# Substitutions in a minibinder against a nucleotidyltransferase family protein

The target is a nucleotidyltransferase family protein from Candidatus Sumerlaeia.

Target sequence: MIDLYEELANVAAQLDAAGIPYALVGGLAYSMWVEARATEDIDLLILPDSWPGIPALLAPLGFQELTSPLEFKALRINRLTKIQDGDALVLDFLLAEEEFADAVHQSIPLPYKDRVFRVAPVDTIIELKKRRMSAKDENDIAGLRKAKEGGNPS

Starting binder sequence: MEALRMTPENFRRLLEEIMARPKRRSAREARLYYVWFKKTAKDLEADEDDLALLRRYQRAVRRRQ

The predicted pose of the binder on its target:
Amino acid sequence: MIDLYEELANVAAQLDAAGIPYALVGGLAYSMWVEARATEDIDLLILPDSWPGIPALLAPLGFQELTSPLEFKALRINRLTKIQDGDALVLDFLLAEEEFADAVHQSIPLPYKDRVFRVAPVDTIIELKKRRMSAKDENDIAGLRKAKEGGNPS
Amino acid sequence: MEALRMTPENFRRLLEEIMARPKRRSAREARLYYVWFKKTAKDLEADEDDLALLRRYQRAVRRRQ
Repeated sequence: MIDLYEELANVAAQLDAAGIPYALVGGLAYSMWVEARATEDIDLLILPDSWPGIPALLAPLGFQELTSPLEFKALRINRLTKIQDGDALVLDFLLAEEEFADAVHQSIPLPYKDRVFRVAPVDTIIELKKRRMSAKDENDIAGLRKAKEGGNPS
Repeated sequence: MEALRMTPENFRRLLEEIMARPKRRSAREARLYYVWFKKTAKDLEADEDDLALLRRYQRAVRRRQ
């Protein structure tokens, strides 16, 4: 069985050792800010110029590209996949556009489950969800706003 | 590398292509493609016809185990 938080920690260690800034987004980031939810993949926000070295960097961890980089309606994603004990894992790198580039550098060290993860600021996650604007995204945005209001910066 | 534009039409085309050649890929590769398509379907908010196609692929992948 895949331990998603251990996989994230291993990936983060390689990115840190290579000096590659990143910010956790997606379902894991939601879980760390708001409340635990079932999540099966890892989503990381990076600068586009960071990508070319990442496949080689993460290949020793078992990640590989199955396809070319992906372009969705409002977002570019470079996807790696891996098999662990018969289970498969998706690791997505979301390419930070100009307005999101600062958010990559503004990731917040957030303690979670005896570890520390670099997580995108709440406003960044809200803005990414606004670009999609599904009903689920509207509920998630409300939860993120409450989490921001309930926390005071130290 | 040239980007793959992900639309519902391209999703369906790619899924149909992989299903048409089931023995070209190992059982392990087929599982990798299944989770890749599952994630993409979530990203595209795929309609019920495409989700049904994905479930057909999932069943084919499981039969190879």

All structures and changes in binding are computational predictions, unconfirmed by measurement.

## Design 1

If Arg5→Asn/Val35→Ile/Glu45→Lys is introduced, binding is predicted to stay about the same. Binder position 45 trades a salt bridge with target Arg132 and a hydrogen bond to Ser134 for a bridge with Asp137 and a bond to the Arg132 backbone, bringing like charges together. Binder Ile35 adds contact with target Leu89, while position 5 stays peripheral. Gains and losses may cancel. The baseline, meaning the best design so far, remains the starting sequence.

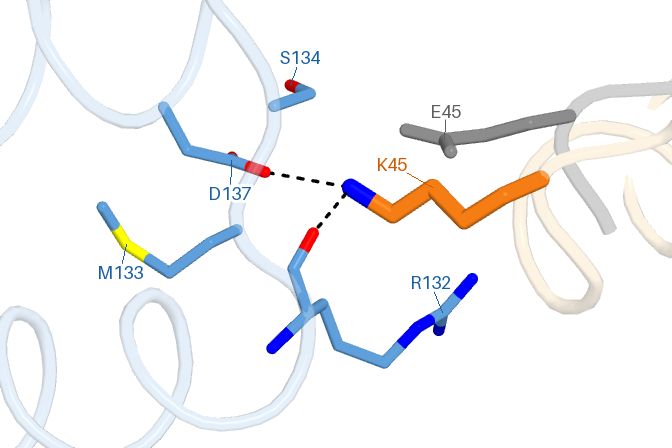
Glu45→Lys beside target Arg132, Ser134 and Asp137, with the old side chain gray, the new one orange and target residues blue. Here and below, any dashes link polar atoms that lie close in one sampled model; a bond that most other predictions lack is treated as absent in the text.

## Design 2

The Arg28→Phe variant's predicted affinity sinks below the baseline. This helical position keeps its contact with target Ile83 and adds Gly86, so the contacts do not explain the decline.

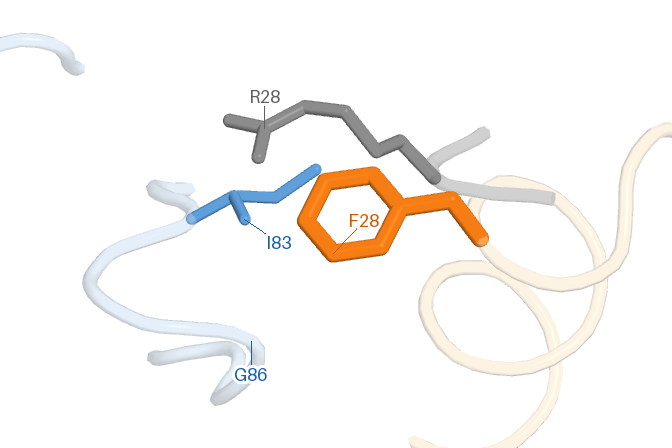
Arg28→Phe with target Ile83 and Gly86.

## Design 3

Where Ala3→Leu/Arg28→Phe/Arg31→Glu is made, computed affinity slips. Binder Leu3 lies against target Pro69, Leu70 and Glu71, and binder Glu31 reaches target Ile83. However, binder Lys38 loses its salt bridge to target Glu40, and binder Lys39 switches its bridge from target Asp43 to Asp41. Arg28→Phe, unfavorable alone, may contribute.

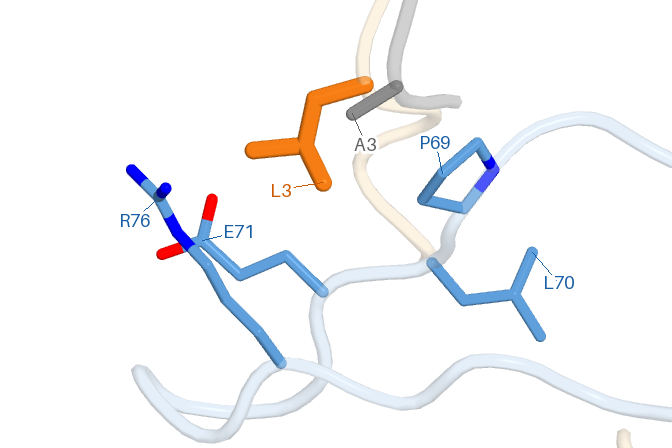
Ala3→Leu alongside target Pro69, Leu70 and Glu71.

## Design 4

With Glu2→Met/Arg31→His/Asp43→Ser introduced, modelled affinity falls sharply. Binder Ser43 still touches target Phe72 but lacks the charge that paired with target Arg79. That loss is a plausible cause, since binder Met2 keeps the backbone hydrogen bond to target Ser68 and binder His31 only grazes the surface. Binder Tyr33 and Trp36 also lose packing against target Leu66.

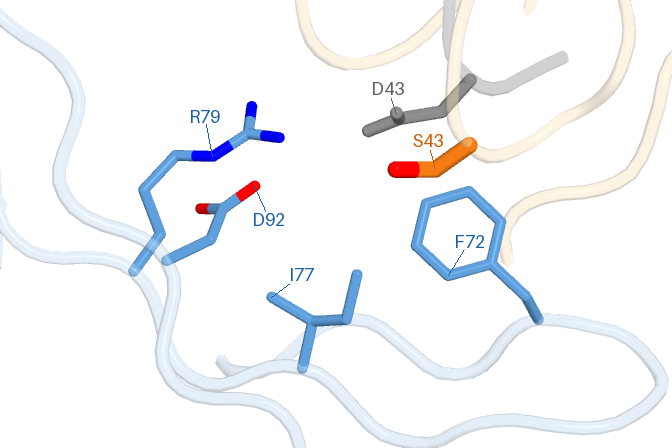
Binder Asp43→Ser near target Phe72, Arg79 and Asp92.

## Design 5

When Glu2→His/Leu4→Trp/Lys42→Leu is put into the binder, predicted affinity drops steeply. No reliable bound arrangement emerges. In the baseline, binder Leu4 pairs its backbone with target Pro69 and Glu71, and binder Lys42 forms a salt bridge with target Asp41. Tryptophan may crowd the pairing, and leucine cannot supply the charge, but the effects are not separable.

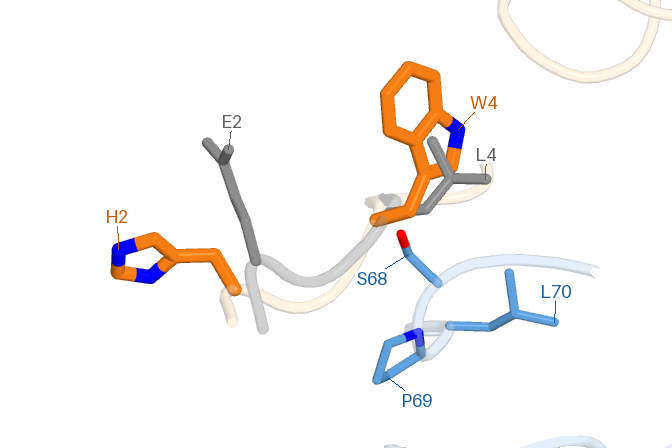
Leu4→Trp and Glu2→His with target Ser68, Pro69 and Leu70.

## Design 6

If Met1→Tyr/Arg31→Lys/Leu44→His is introduced, binding is expected to weaken greatly. The binder cannot be placed with confidence, leaving the cause uncertain. Binder Met1 originally touches target Ser68, and binder Leu44 rests on target Phe72, a nonpolar contact that histidine may serve poorly.

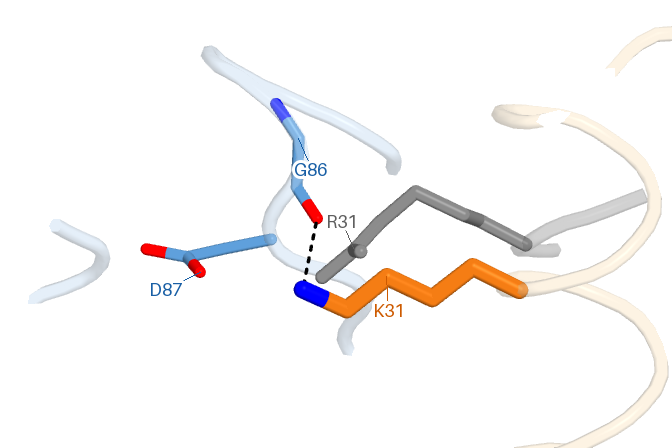
Arg31→Lys near target Gly86 and Asp87.

## Design 7

The Met6→Gly/Tyr33→Phe/Lys39→Glu variant's computed affinity sinks far below the baseline, and its placement is unresolved. Binder Lys39 normally forms salt bridges with target Asp43 and Asp92, which would probably repel glutamate. Glycine also removes the side chain covering target Leu70 and Phe72, and phenylalanine lacks the hydroxyl that bonds to the target Leu66 backbone.

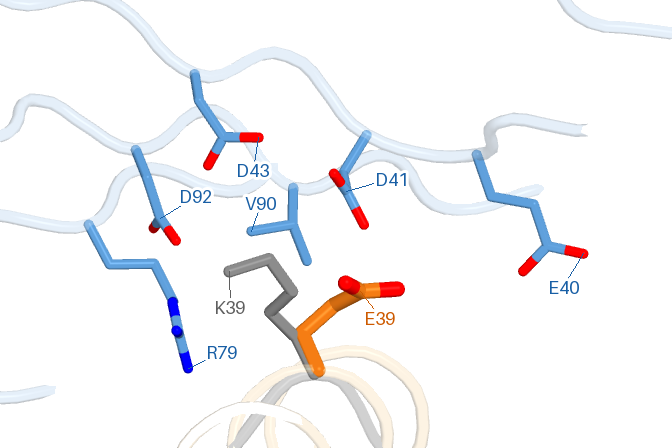
Lys39→Glu laid onto the baseline pose, near target Asp41, Asp43, Arg79 and Asp92.

## Design 8

Where Tyr33→Met is made, predicted affinity slips. Methionine still touches target Leu66 but loses the hydrogen bond to its backbone. The binder's first two residues also release target Ser68, although binder Arg28 gains a bond to target Gln64. A flexible chain may cover this surface less well than a broad aromatic ring.

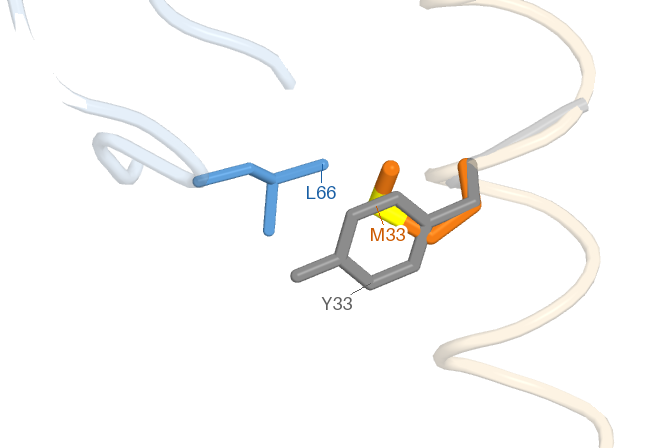
Tyr33→Met beside target Leu66.

## Design 9

With Ala3→Val introduced, modelled affinity rises. In the binder's N-terminal loop, alanine only brushes target Pro69 and Glu71, whereas valine packs against target Leu70 and Glu71. Its branched side chain probably buries more surface and may favor the extended shape needed for backbone pairing. This design becomes the baseline.

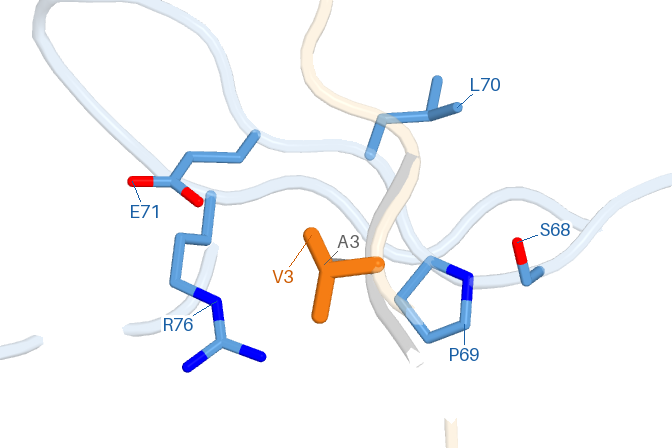
Ala3→Val with target Pro69, Leu70 and Glu71.

## Design 10

When Leu4→Ile/Tyr33→Leu/Lys42→His is put into the new baseline, predicted affinity falls sharply. Binder Ile4 preserves the backbone pairing, but position 33 loses its hydrogen bond to target Leu66 and position 42 its salt bridge to target Asp41. Removing both an aromatic ring and a positive charge from the helix may account for the decline.

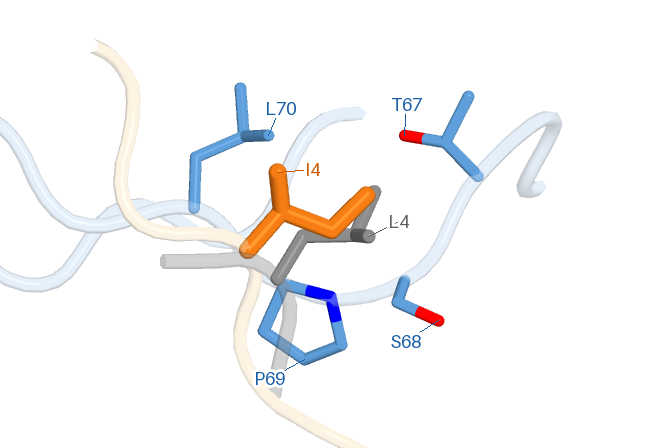
Leu4→Ile among target Thr67, Ser68, Pro69 and Leu70.

## Design 11

If Lys39→Pro is introduced, binding is predicted to weaken greatly, and no dependable pose is found. Proline removes the charge that engages target Asp43 and Asp92. Lacking a backbone amide hydrogen, it probably also distorts the binder's main interface helix.

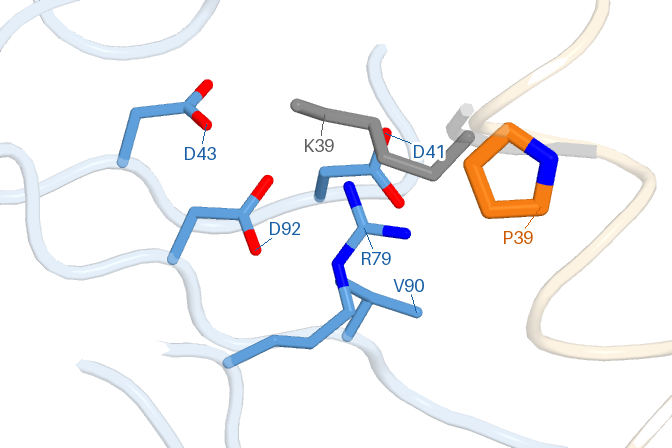
Lys39→Pro near target Asp43, Val90 and Asp92.

## Design 12

The Glu2→Thr/Leu32→Glu/Trp36→Phe variant's affinity is expected to sink below the baseline. Binder Phe36 still touches target Thr67 and Leu70 but loses tryptophan's hydrogen bonds and its packing against target Leu66 and Arg79. Binder Glu32 gives up target Thr81 and Lys82 and sets a charge against nonpolar Leu66 and Ile83. Position 2 loses its bond to target Ser68. Any of these could contribute.

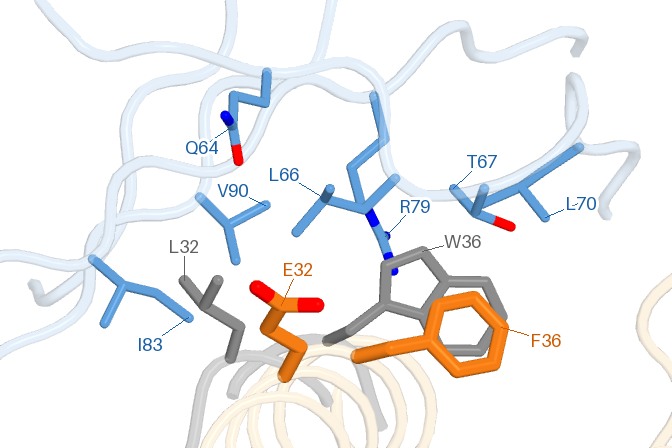
Trp36→Phe and Leu32→Glu with target Leu66, Thr67, Leu70, Arg79 and Ile83.

## Design 13

Where Glu2→Leu/Asp43→Asn/Leu44→Tyr is made, computed affinity drops steeply. Binder Asn43 and Tyr44 both retain contact with target Phe72, but the salt bridge to target Arg79 disappears, as does the bond from position 2 to target Ser68. Together with design 4, this suggests that binder position 43 needs its charge, though neither design isolates it.

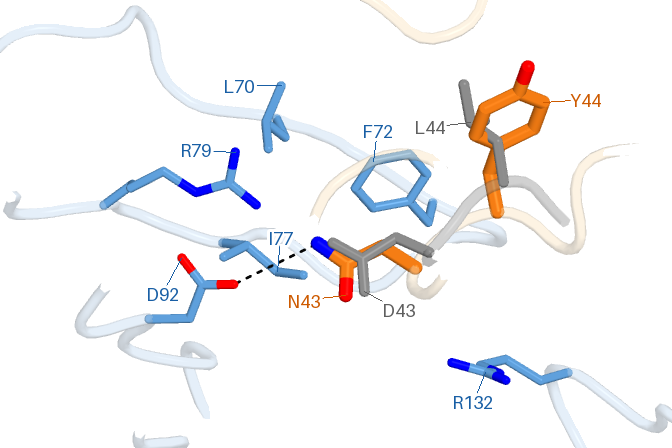
Binder Asp43→Asn and Leu44→Tyr near target Phe72, Arg79 and Asp92.

## Design 14

With Lys39→Ala introduced, predicted affinity falls. Alanine reaches only target Val90, giving up the salt bridges to target Asp43 and Asp92 and the packing against Asp41 and Arg79. Because alanine suits a helix, the decline probably reflects the missing length and charge.

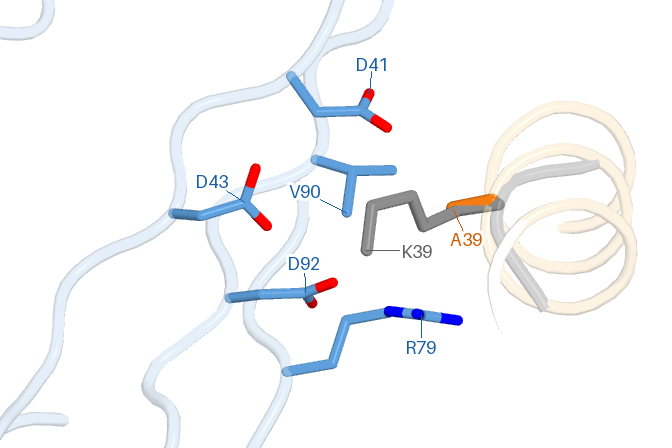
Lys39→Ala with target Asp43, Arg79, Val90 and Asp92.

## Design 15

When Trp36→Tyr is put into the binder, modelled affinity falls sharply. Tyrosine keeps the packing against target Leu66, Thr67, Leu70 and Arg79, and the hydrogen bonds persist. Binder Met6 loses contact with target Leu70, but other contacts appear, so the large decline is not explained. The bigger indole may fill the site better.

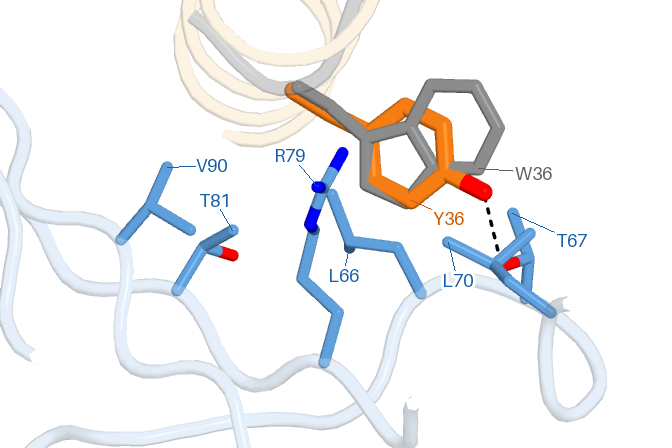
Trp36→Tyr among target Leu66, Thr67, Leu70 and Arg79.

## Design 16

If Lys39→Tyr/Leu44→Gly/Glu45→Gln is introduced, binding is expected to weaken greatly. The modelled complex is too uncertain to assign contacts. The substitutions remove the binder's charged partners for target Asp43, Asp92 and Arg132, along with a side chain covering target Phe72, and these losses may compound.

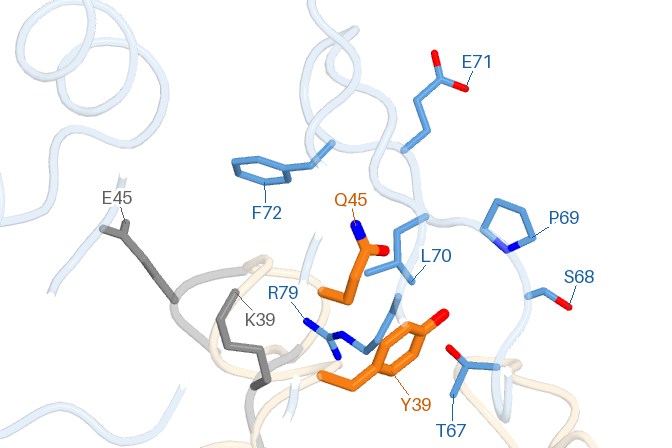
Lys39→Tyr and Glu45→Gln, shown with target Thr67 through Phe72 and Arg79.

## Design 17

The Met1→Arg/Arg31→Leu/Tyr33→Trp variant's predicted affinity rises above the baseline. Binder position 31 exchanges a hydrogen bond to the target Gly86 backbone for packing across Ile83, Gly86, Asp87 and Ala88. Binder Trp33 likewise gives up a hydrogen bond but covers target Thr67 as well as Leu66, which binder Leu32 releases. Binder Arg1 touches target Ser68, where the baseline methionine has no stable contact. Broader packing plausibly explains the gain, although no single substitution can be credited. All three are kept.

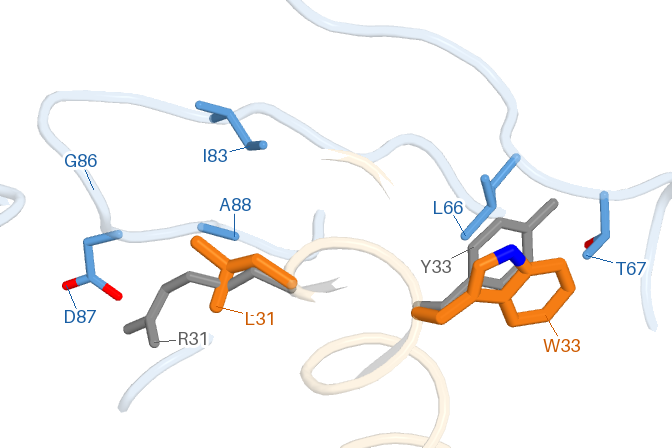
Arg31→Leu and Tyr33→Trp with target Leu66, Thr67, Ile83 and Gly86 through Ala88.

## Final design and target preferences

Design 17 is the best overall. It carries Met1→Arg/Ala3→Val/Arg31→Leu/Tyr33→Trp and is predicted to bind far better than the starting binder, with a confidently modelled interface.

Final binder sequence: REVLRMTPENFRRLLEEIMARPKRRSAREALLWYVWFKKTAKDLEADEDDLALLRRYQRAVRRRQ

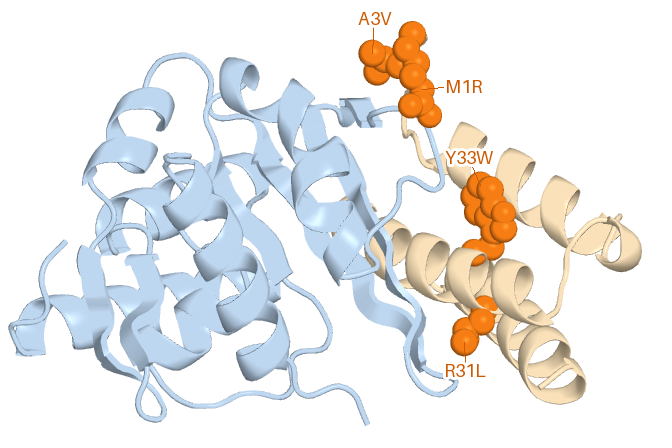
The final complex, with the target pale blue, the binder pale orange and side chains that differ from the start as orange spheres.

The predictions favor an N-terminal loop in which binder Leu4 and Met6 pair with the target backbone at Pro69 and Glu71 and cover Leu70 and Phe72. Valine is preferred to alanine at binder position 3, the only gain traced to one substitution. On the helix, they favor tryptophan at position 36 and, less certainly, leucine at 31 and a large aromatic at 33, with nonpolar residues retained at 32, 35 and 44.

They also favor matched charges, most clearly binder Lys39 against target Asp43 and Asp92. Combined substitutions suggest keeping binder Asp43 opposite target Arg79 and binder Lys42 near target Glu40 and Asp41. The binder changes most clearly disfavored are alanine or proline at 39, tyrosine at 36, methionine at 33 and phenylalanine at 28, each of which lowers predicted affinity on its own.